Substitutions in a nanobody against an archaeal cation transporter

The target was a cation transporter, or possibly one domain of it, from a Candidatus Bathyarchaeota archaeon: MEEKVASGTIRFGNGNQFREEWRRMEEARAAIAKLDGVLKVETNHVTHMFYVEYDPEKISFESIRREVKSYAK

The starting nanobody, numbered sequentially along its chain, was: QVQLQESGGGLVQAGGSLRLSCAASGSLFRLGILGWYRQAPGKQRELLASINSVGSTEYADSVKDRFTISRDNAKNTVYLQINSLKPEDTAVYYCNSLVPLPGGGLKDYWGQGTQVTVSS

A model of the two together, with the target as the first chain:
């Protein structure tokens, strides 16, 4: 069986290092980690970046990106 | 294991000042957004001030003209200077670090608190 894994990075918000921004980033991480087809989610709170690995046959990168962005104000 | 340790509280007359200190472990100091909270009896814990790893600060509106947060990177210590103290500032003051966890998530780490009592 051939496994297909795609990946991408997503910038969150404006890159500030304040408590509210970090908490919203964590809410986004928890939300996308539950999506069917998302295989791995890593966050860097200093750079405000998400790294995601996903199954492109189950979910699109744009869907993941849209979900992440919905948590940014 | 002591990860955050507050000091500098005590009894002070109204109008007085205190400097609170919080010694942090290297990881909590380096990785977290550091902050000071307080909690008076019967009230909710409130954020007073925070300072991030690059030195940017935020303050609650109620204290921003009287309180100053600062950090000493050489000593892994964060300070809260509290001036022009009023009886309503009487509370337990807590040091906090909000830290990203490996693998994802955030965690608040708390000290044990230091009592500040302001007499009229």
């Amino acid at each position: 069986m051939e496994e297909k894994v795609a990946s991408g990075t997503i910038r969150f918000g404006n890159g500030n290092q304040f408590r509210e921004e970090w908490r919203r980033m964590e809410e986004a991480r928890a939300a996308i980690a539950k999506l069917d087809g998302v295989l791995k989610v890593e966050t860097n709170h200093v750079t405000h970046m998400f790294y995601v690995e996903y199954d492109p046959e189950k979910i699109s990168f744009e869907s993941i990106r849209r979900e992440v962005k919905s948590y940014a104000k | 294991q002591v990860q955050l340790q507050e000091s500098g509280g005590g009894l002070v007359q109204a109008g007085g000042s205190l400097r609170l200190s919080c010694a942090a472990s290297g990881s909590l100091f380096r990785l977290g957004i550091l902050g000071w909270y307080r909690q008076a009896p019967g009230k909710q814990r409130e954020l007073l001030a925070s300072i991030n790893s690059v030195g940017s600060t935020e303050y609650a509106d109620s204290v921003k003209d009287r309180f100053t947060i600062s950090r000493d990177n050489a000593k892994n210590t964060v300070y809260l200077q509290i001036n022009s103290l009023k009886p309503e500032d009487t509370a337990v003051y807590y040091c906090n670090s909000l830290v990203p966890l490996p693998g994802g998530g955030l965690k608040d780490y708390w000290g044990q608190g230091t009592q500040v009592t302001v007499s009229s």

All structures and effects on binding were computed, not measured.

1. The first step put valine in place of the binder's Ile33 (CDR1) and proline in place of Leu98 (CDR3). Ile33 had packed against the target's helical Phe18, Arg19 and Trp22, and Leu98 against its Arg23. Predicted affinity decreased sharply, and the starting design remained the parent. No reliable complex emerged; lost nonpolar surface or a backbone strained by proline may have been responsible.

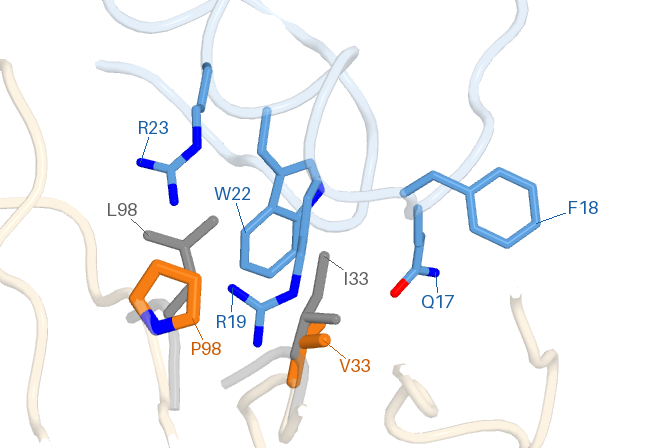
Valine at 33 and proline at 98, overlaid on the parent's pose near target Phe18, Arg19, Trp22 and Arg23, with old side chains gray, new ones orange and target residues blue. Each close-up shows one of several predicted models, with close polar atoms joined by dashes; some don't hold up in repeat predictions, and the text doesn't count them.

2. Glutamine was tried in place of Ser53 (CDR2), which had no consistent contact, and phenylalanine in place of Gly105 (CDR3), whose backbone hydrogen-bonded to the target's Glu26. The calculation was essentially indifferent, so the parent stayed. Gln53 only grazed the target, Phe105 lay against target Arg29, and the binder's Leu106 took over the backbone bond to Glu26. The contacts seemed more rearranged than strengthened.

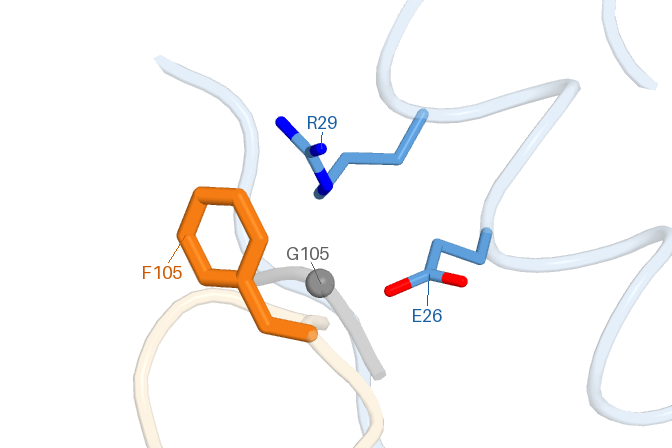
Phenylalanine at 105 with target Glu26 and Arg29.

3. Tyrosine went in place of Asp108, the CDR3 residue that formed a salt bridge with the target's Arg23. The calculation disfavored this substitution, and it was dropped. The variant could not be placed with confidence, probably because a bulky, neutral ring could not replace the carboxylate's pairing with arginine.

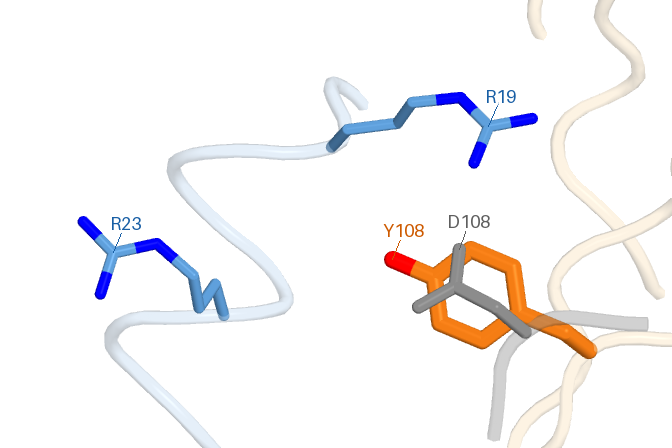
Tyrosine at 108 with target Arg19 and Arg23.

4. This step placed glutamine in place of Asn52 (CDR2), which only brushed the target's Phe18. Predicted affinity increased, and the variant became the parent. Gln52 packed against the Phe18 ring. The extra methylene presumably supplied the necessary reach while preserving the amide.

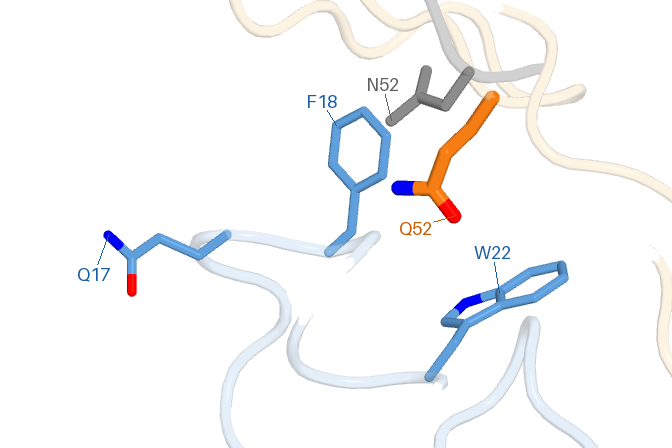
Glutamine at 52 with target Gln17, Phe18 and Trp22.

5. Three substitutions came together: phenylalanine in place of Leu34 (CDR1), glycine in place of Ser50 and asparagine in place of Thr57 (both CDR2). Ser50 had packed on the target's Phe18 and hydrogen-bonded to its Arg19, while Leu34 grazed Arg19 and Thr57 grazed Phe18. The set was strongly disfavored by the calculation and discarded. No dependable pose was found. Loss of the serine hydroxyl was a plausible cause, though not an isolated one.

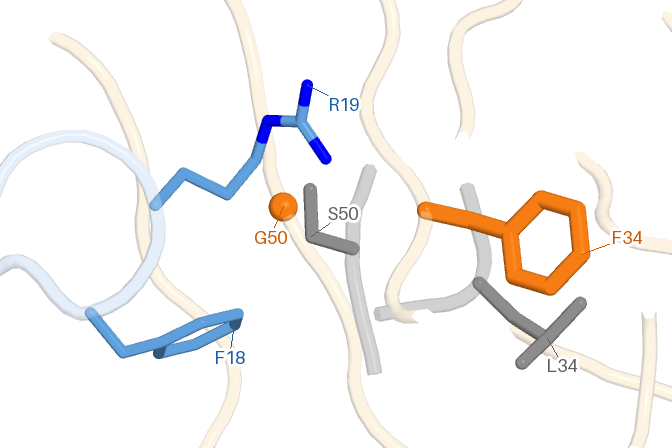
Glycine at 50 and phenylalanine at 34 with target Phe18 and Arg19.

6. Leucine was introduced in place of Ile33 and arginine in place of Ser50. Both old residues touched the target's Phe18 and Arg19, and Ile33 also met Trp22. A large decrease in predicted affinity left the parent standing. The binding mode became uncertain. Arginine may have crowded and repelled target Arg19, and leucine's different branching may have fitted poorly.

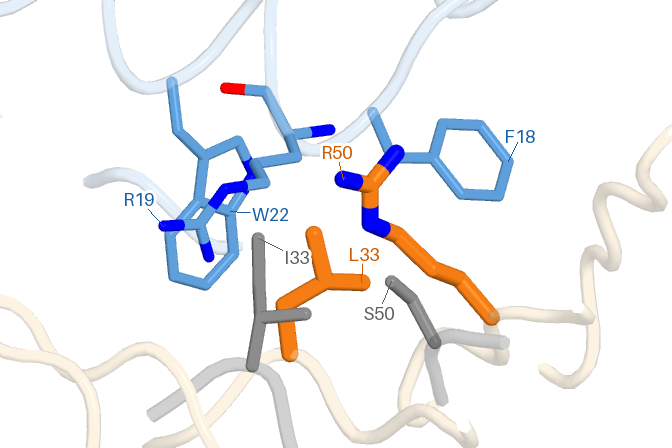
Leucine at 33 and arginine at 50 with target Phe18, Arg19 and Trp22.

7. The next variant carried phenylalanine in place of Leu28 (CDR1) and, in CDR2, asparagine in place of Val54 and arginine in place of Ser56. Leu28 had no steady contact, Val54 skimmed the target's Val46, and Ser56 skimmed its Phe18. The calculation favored the trio, which was carried forward. Phe28 still had no steady contact, but Asn54 packed on Val46. Arg56 lay against Phe18 and hydrogen-bonded to Asn16 and the Gly15 backbone in a target loop. The binder's Gln52 also gained packing and a hydrogen bond with target Trp22. Broader CDR2 contact probably helped, although no single substitution could be credited.

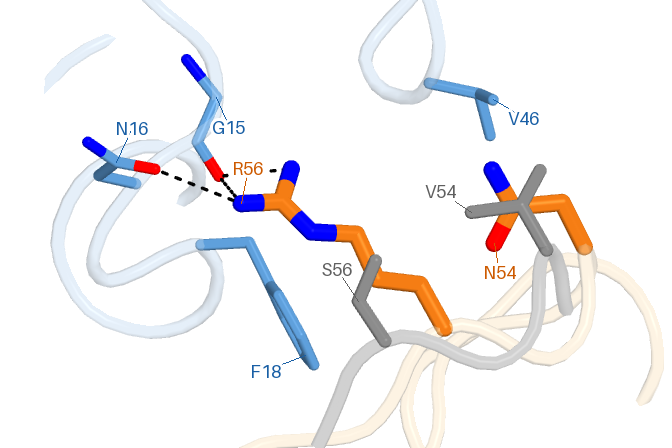
Arginine at 56 and asparagine at 54 with target Gly15, Asn16, Phe18 and Val46.

8. CDR3 received lysine in place of Pro100, which packed on the target's Trp22, and tyrosine in place of Gly105, whose backbone bonded to its Glu26. Predicted affinity increased, making this the new parent. Lys100 kept the Trp22 packing, formed a salt bridge with Glu26 and hydrogen-bonded to Thr43 on a target strand, though it approached the like-charged Arg29. Tyr105 had no consistent contact. Elsewhere, the binder's Leu98 reached Trp22, and Gln52 exchanged Trp22 for a hydrogen bond to the target's His45 backbone. Lysine's long stem and charged tip offered the likeliest explanation, but it was not tested alone.

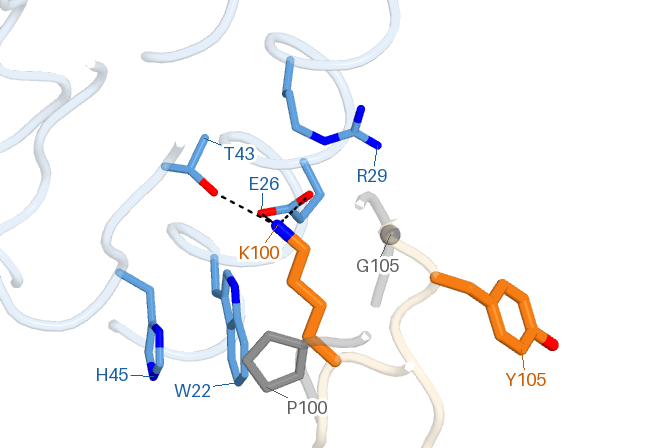
Lysine at 100 and tyrosine at 105 with target Trp22, Glu26, Arg29 and Thr43.

9. Tyrosine in place of Asp108 was tried on this newer parent, where the aspartate still paired with the target's Arg23. The calculation disfavored it strongly, and aspartate was retained. Again no credible pose resulted, suggesting that the added contacts elsewhere could not compensate for the salt bridge.

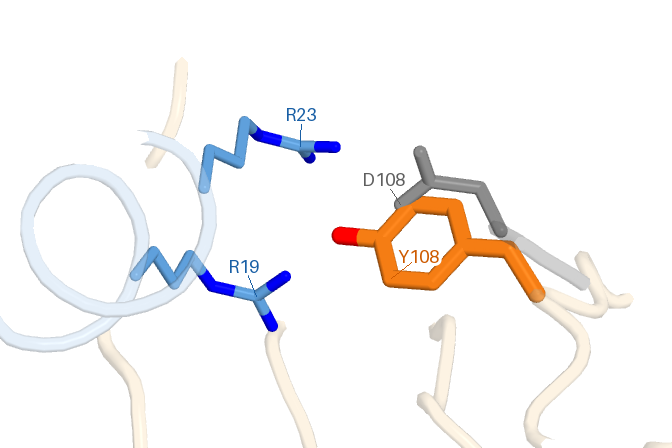
Tyrosine at 108, overlaid on the parent's pose beside target Arg19 and Arg23.

10. This step combined alanine in place of Gly35 (CDR1), aspartate in place of Glu58 (CDR2) and asparagine in place of Gly104 (CDR3). Glu58 had packed on the target's Gln17 and Phe18 and hydrogen-bonded to both backbones. Gly35 grazed target Arg19, and Gly104 grazed Glu26 and Arg29. Predicted affinity decreased steeply, and none was kept. Asp58 lost the Phe18 hydrogen bond and the Gln17 packing, while the binder's Ser50 lost its bond to Arg19. New packing of Asn104 on Arg29 and Leu98 on Arg19 did not compensate. Aspartate may have been too short, or alanine may have disturbed the Arg19 site.

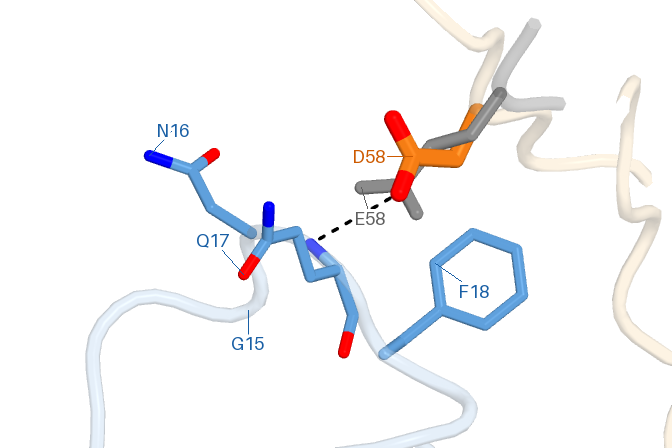
Aspartate at 58 with target Asn16, Gln17 and Phe18.

11. Leucine in place of Ile33 was paired with serine in place of Val99 (CDR3). Ile33 rested on the target's Phe18, Arg19 and Trp22, the last of which Val99 touched lightly. The pair was heavily disfavored by the calculation and set aside. No convincing complex formed. As in step 6, isoleucine's shape may have mattered, but the accompanying substitution left this unproven.

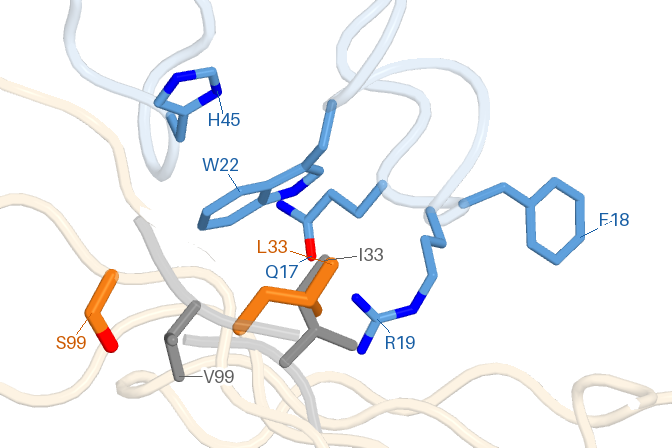
Leucine at 33 and serine at 99 with target Phe18, Arg19 and Trp22.

12. The sole substitution was isoleucine in place of Ser50, which packed on the target's Phe18 and hydrogen-bonded to its Arg19. Predicted affinity decreased greatly, so serine stayed. The pose could no longer be assigned. Taken with the glycine and arginine variants, this suggested that the site needed both small size and a hydroxyl.

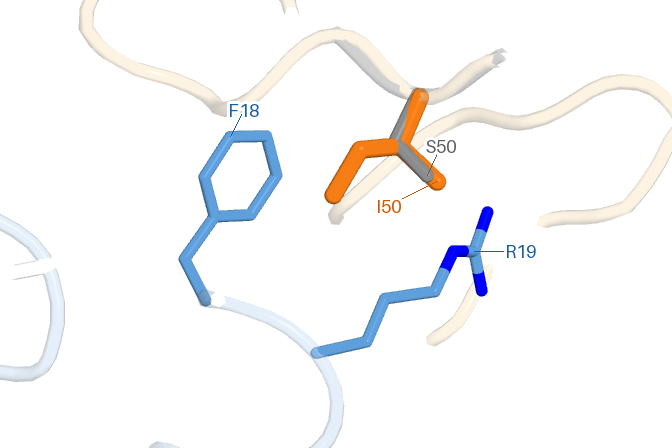
Isoleucine at 50, overlaid on the parent's pose beside target Phe18 and Arg19.

13. Valine was tested in place of Arg56, which hydrogen-bonded to the target's Gly15 backbone and Asn16 and packed on Gly15 and Phe18. Predicted affinity was about unchanged, and the parent was kept. Val56 merely grazed Phe18, and the binder's Gln52 lost its bond to target His45. The contacts did not explain this tolerance; perhaps the arginine's hydrogen bonds were worth little more than those to water.

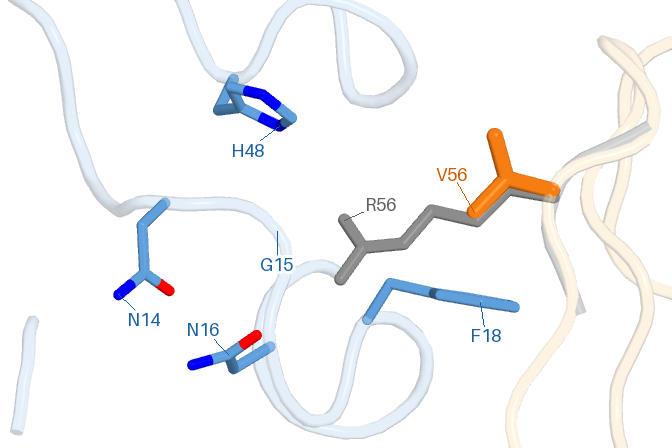
Valine at 56 with target Gly15, Asn16 and Phe18.

14. Arginine went in place of Leu34, which skimmed the target's Arg19, and glutamate in place of Asp108, the partner of its Arg23. The calculation strongly disfavored the combination, which was not adopted. Glu108 formed salt bridges with both target arginines, and Arg34 only skimmed Arg19. However, the binder's Gln52 lost its bond to His45, and Leu98 its packing on Arg23. Position 34 usually faces a nanobody's core, so a buried charge may have outweighed the extra salt bridge.

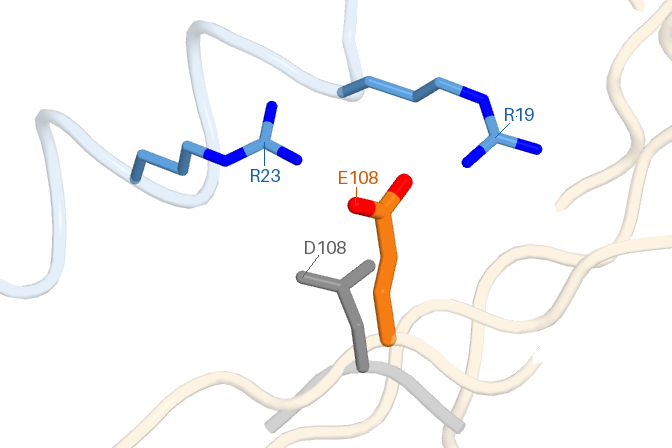
Glutamate at 108 with target Arg19 and Arg23.

15. This variant had lysine in place of Leu34, asparagine in place of Gly35 and histidine in place of Arg56. The first two old residues lightly touched the target's Arg19, while Arg56 engaged Gly15, Asn16 and Phe18. The decrease in predicted affinity was large, and the parent remained. No trustworthy pose was obtained. Since position 56 had tolerated valine, suspicion fell mainly on the CDR1 substitutions.

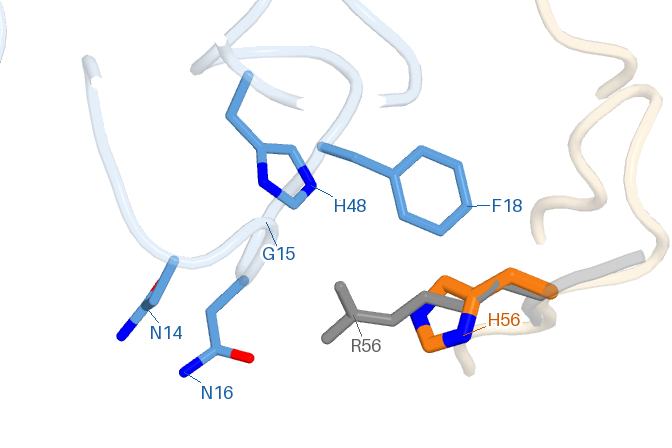
Histidine at 56, overlaid on the parent's pose near target Gly15, Asn16 and Phe18.

16. Arginine was put in place of Gly35, phenylalanine in place of Thr57 and glycine in place of Leu98. Gly35 and Thr57 had grazed the target's Arg19 and Phe18, respectively, and Leu98 had packed on its Trp22 and Arg23. Strongly disfavored by the calculation, the set was abandoned. The complex was unresolved, perhaps because glycine left a cavity or arginine clashed with Arg19.

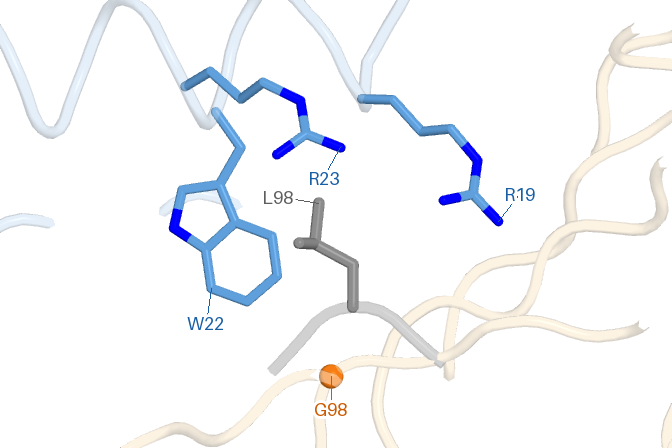
Glycine at 98, overlaid on the parent's pose near target Arg19, Trp22 and Arg23.

17. The step brought glutamine in place of Leu34 and, in CDR2, asparagine in place of Ile51 and aspartate in place of Ser53. The old residues made only glancing contact with the target's Arg19, Phe18 and Val46, respectively. Predicted affinity decreased sharply, leaving the parent unchanged. No firm pose emerged. Such slight contacts did not account for this, but polar groups at 34 and 51 may have unsettled the nanobody's core.

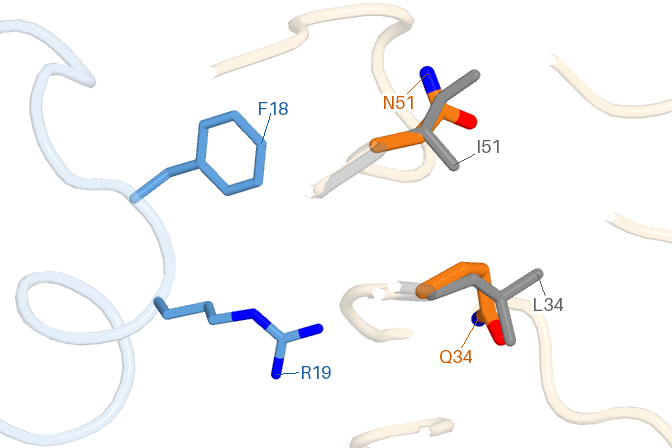
Glutamine at 34 and asparagine at 51, overlaid on the parent's pose near target Phe18 and Arg19.

18. Asparagine was installed in place of Ile33, which packed on the target's Phe18, Arg19 and Trp22, and valine in place of Gly35, which skimmed Arg19. The calculation disfavored this pair by a wide margin, and it was rejected. The variant had no reliable placement. An amide was probably a poor partner for the aromatic rings, and valine may have crowded Arg19.

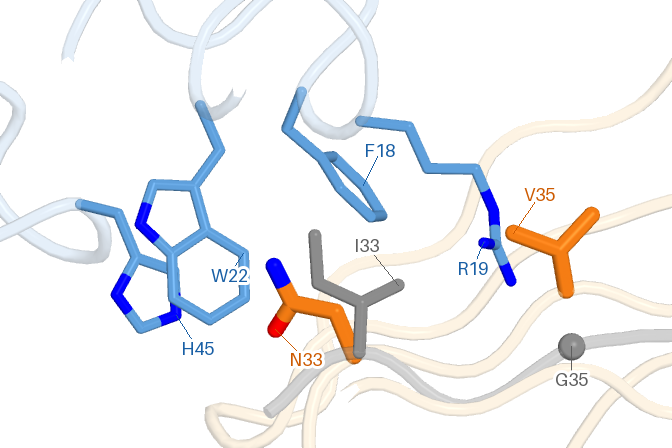
Asparagine at 33 and valine at 35, overlaid on the parent's pose near target Phe18, Arg19 and Trp22.

The best design was the parent established in step 8, carrying Phe28, Gln52, Asn54, Arg56, Lys100 and Tyr105. Its predicted affinity was far above that of the start, and its interface was modelled with moderate confidence: QVQLQESGGGLVQAGGSLRLSCAASGSFFRLGILGWYRQAPGKQRELLASIQSNGRTEYADSVKDRFTISRDNAKNTVYLQINSLKPEDTAVYYCNSLVKLPGGYLKDYWGQGTQVTVSS

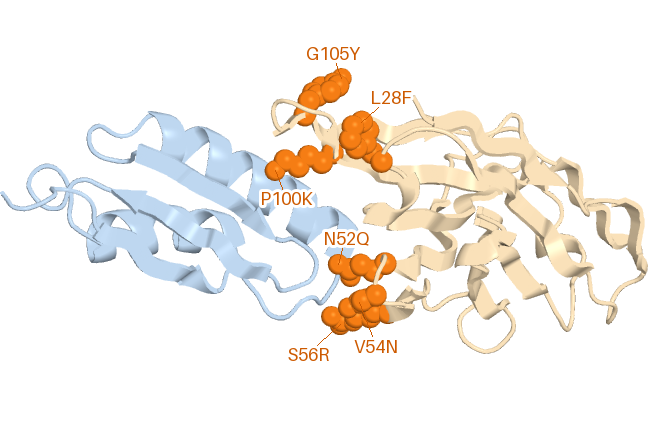
The final complex, with the target pale blue, the binder pale orange and side chains that differ from the start as orange spheres.

The predictions favored a binder that covered the target's helical Phe18, Arg19, Trp22 and Arg23 with nonpolar surface while pairing its charged groups. The binder's Ile33, Leu98 and Leu106 supplied much of the packing. Its Tyr37, Ser50 and Asn96 hydrogen-bonded to Arg19, and Asp108 paired with Arg23. Single substitutions gave the clearest support for a small hydroxyl side chain at 50, a carboxylate at 108 and glutamine's reach at 52. Evidence from combined substitutions also favored lysine at 100, facing target Glu26, and glutamate at 58, reaching the target's Gln17 and Phe18 backbone. Position 56 accepted valine despite the contacts lost.

The calculations argued against bulk at 50 and tyrosine at 108. Every variant that altered the binder's Ile33, Leu34, Gly35 or Leu98 was also strongly disfavored. Those positions were never changed alone, but the predictions favored keeping them nonpolar at 33, 34 and 98, and free of a side chain at 35.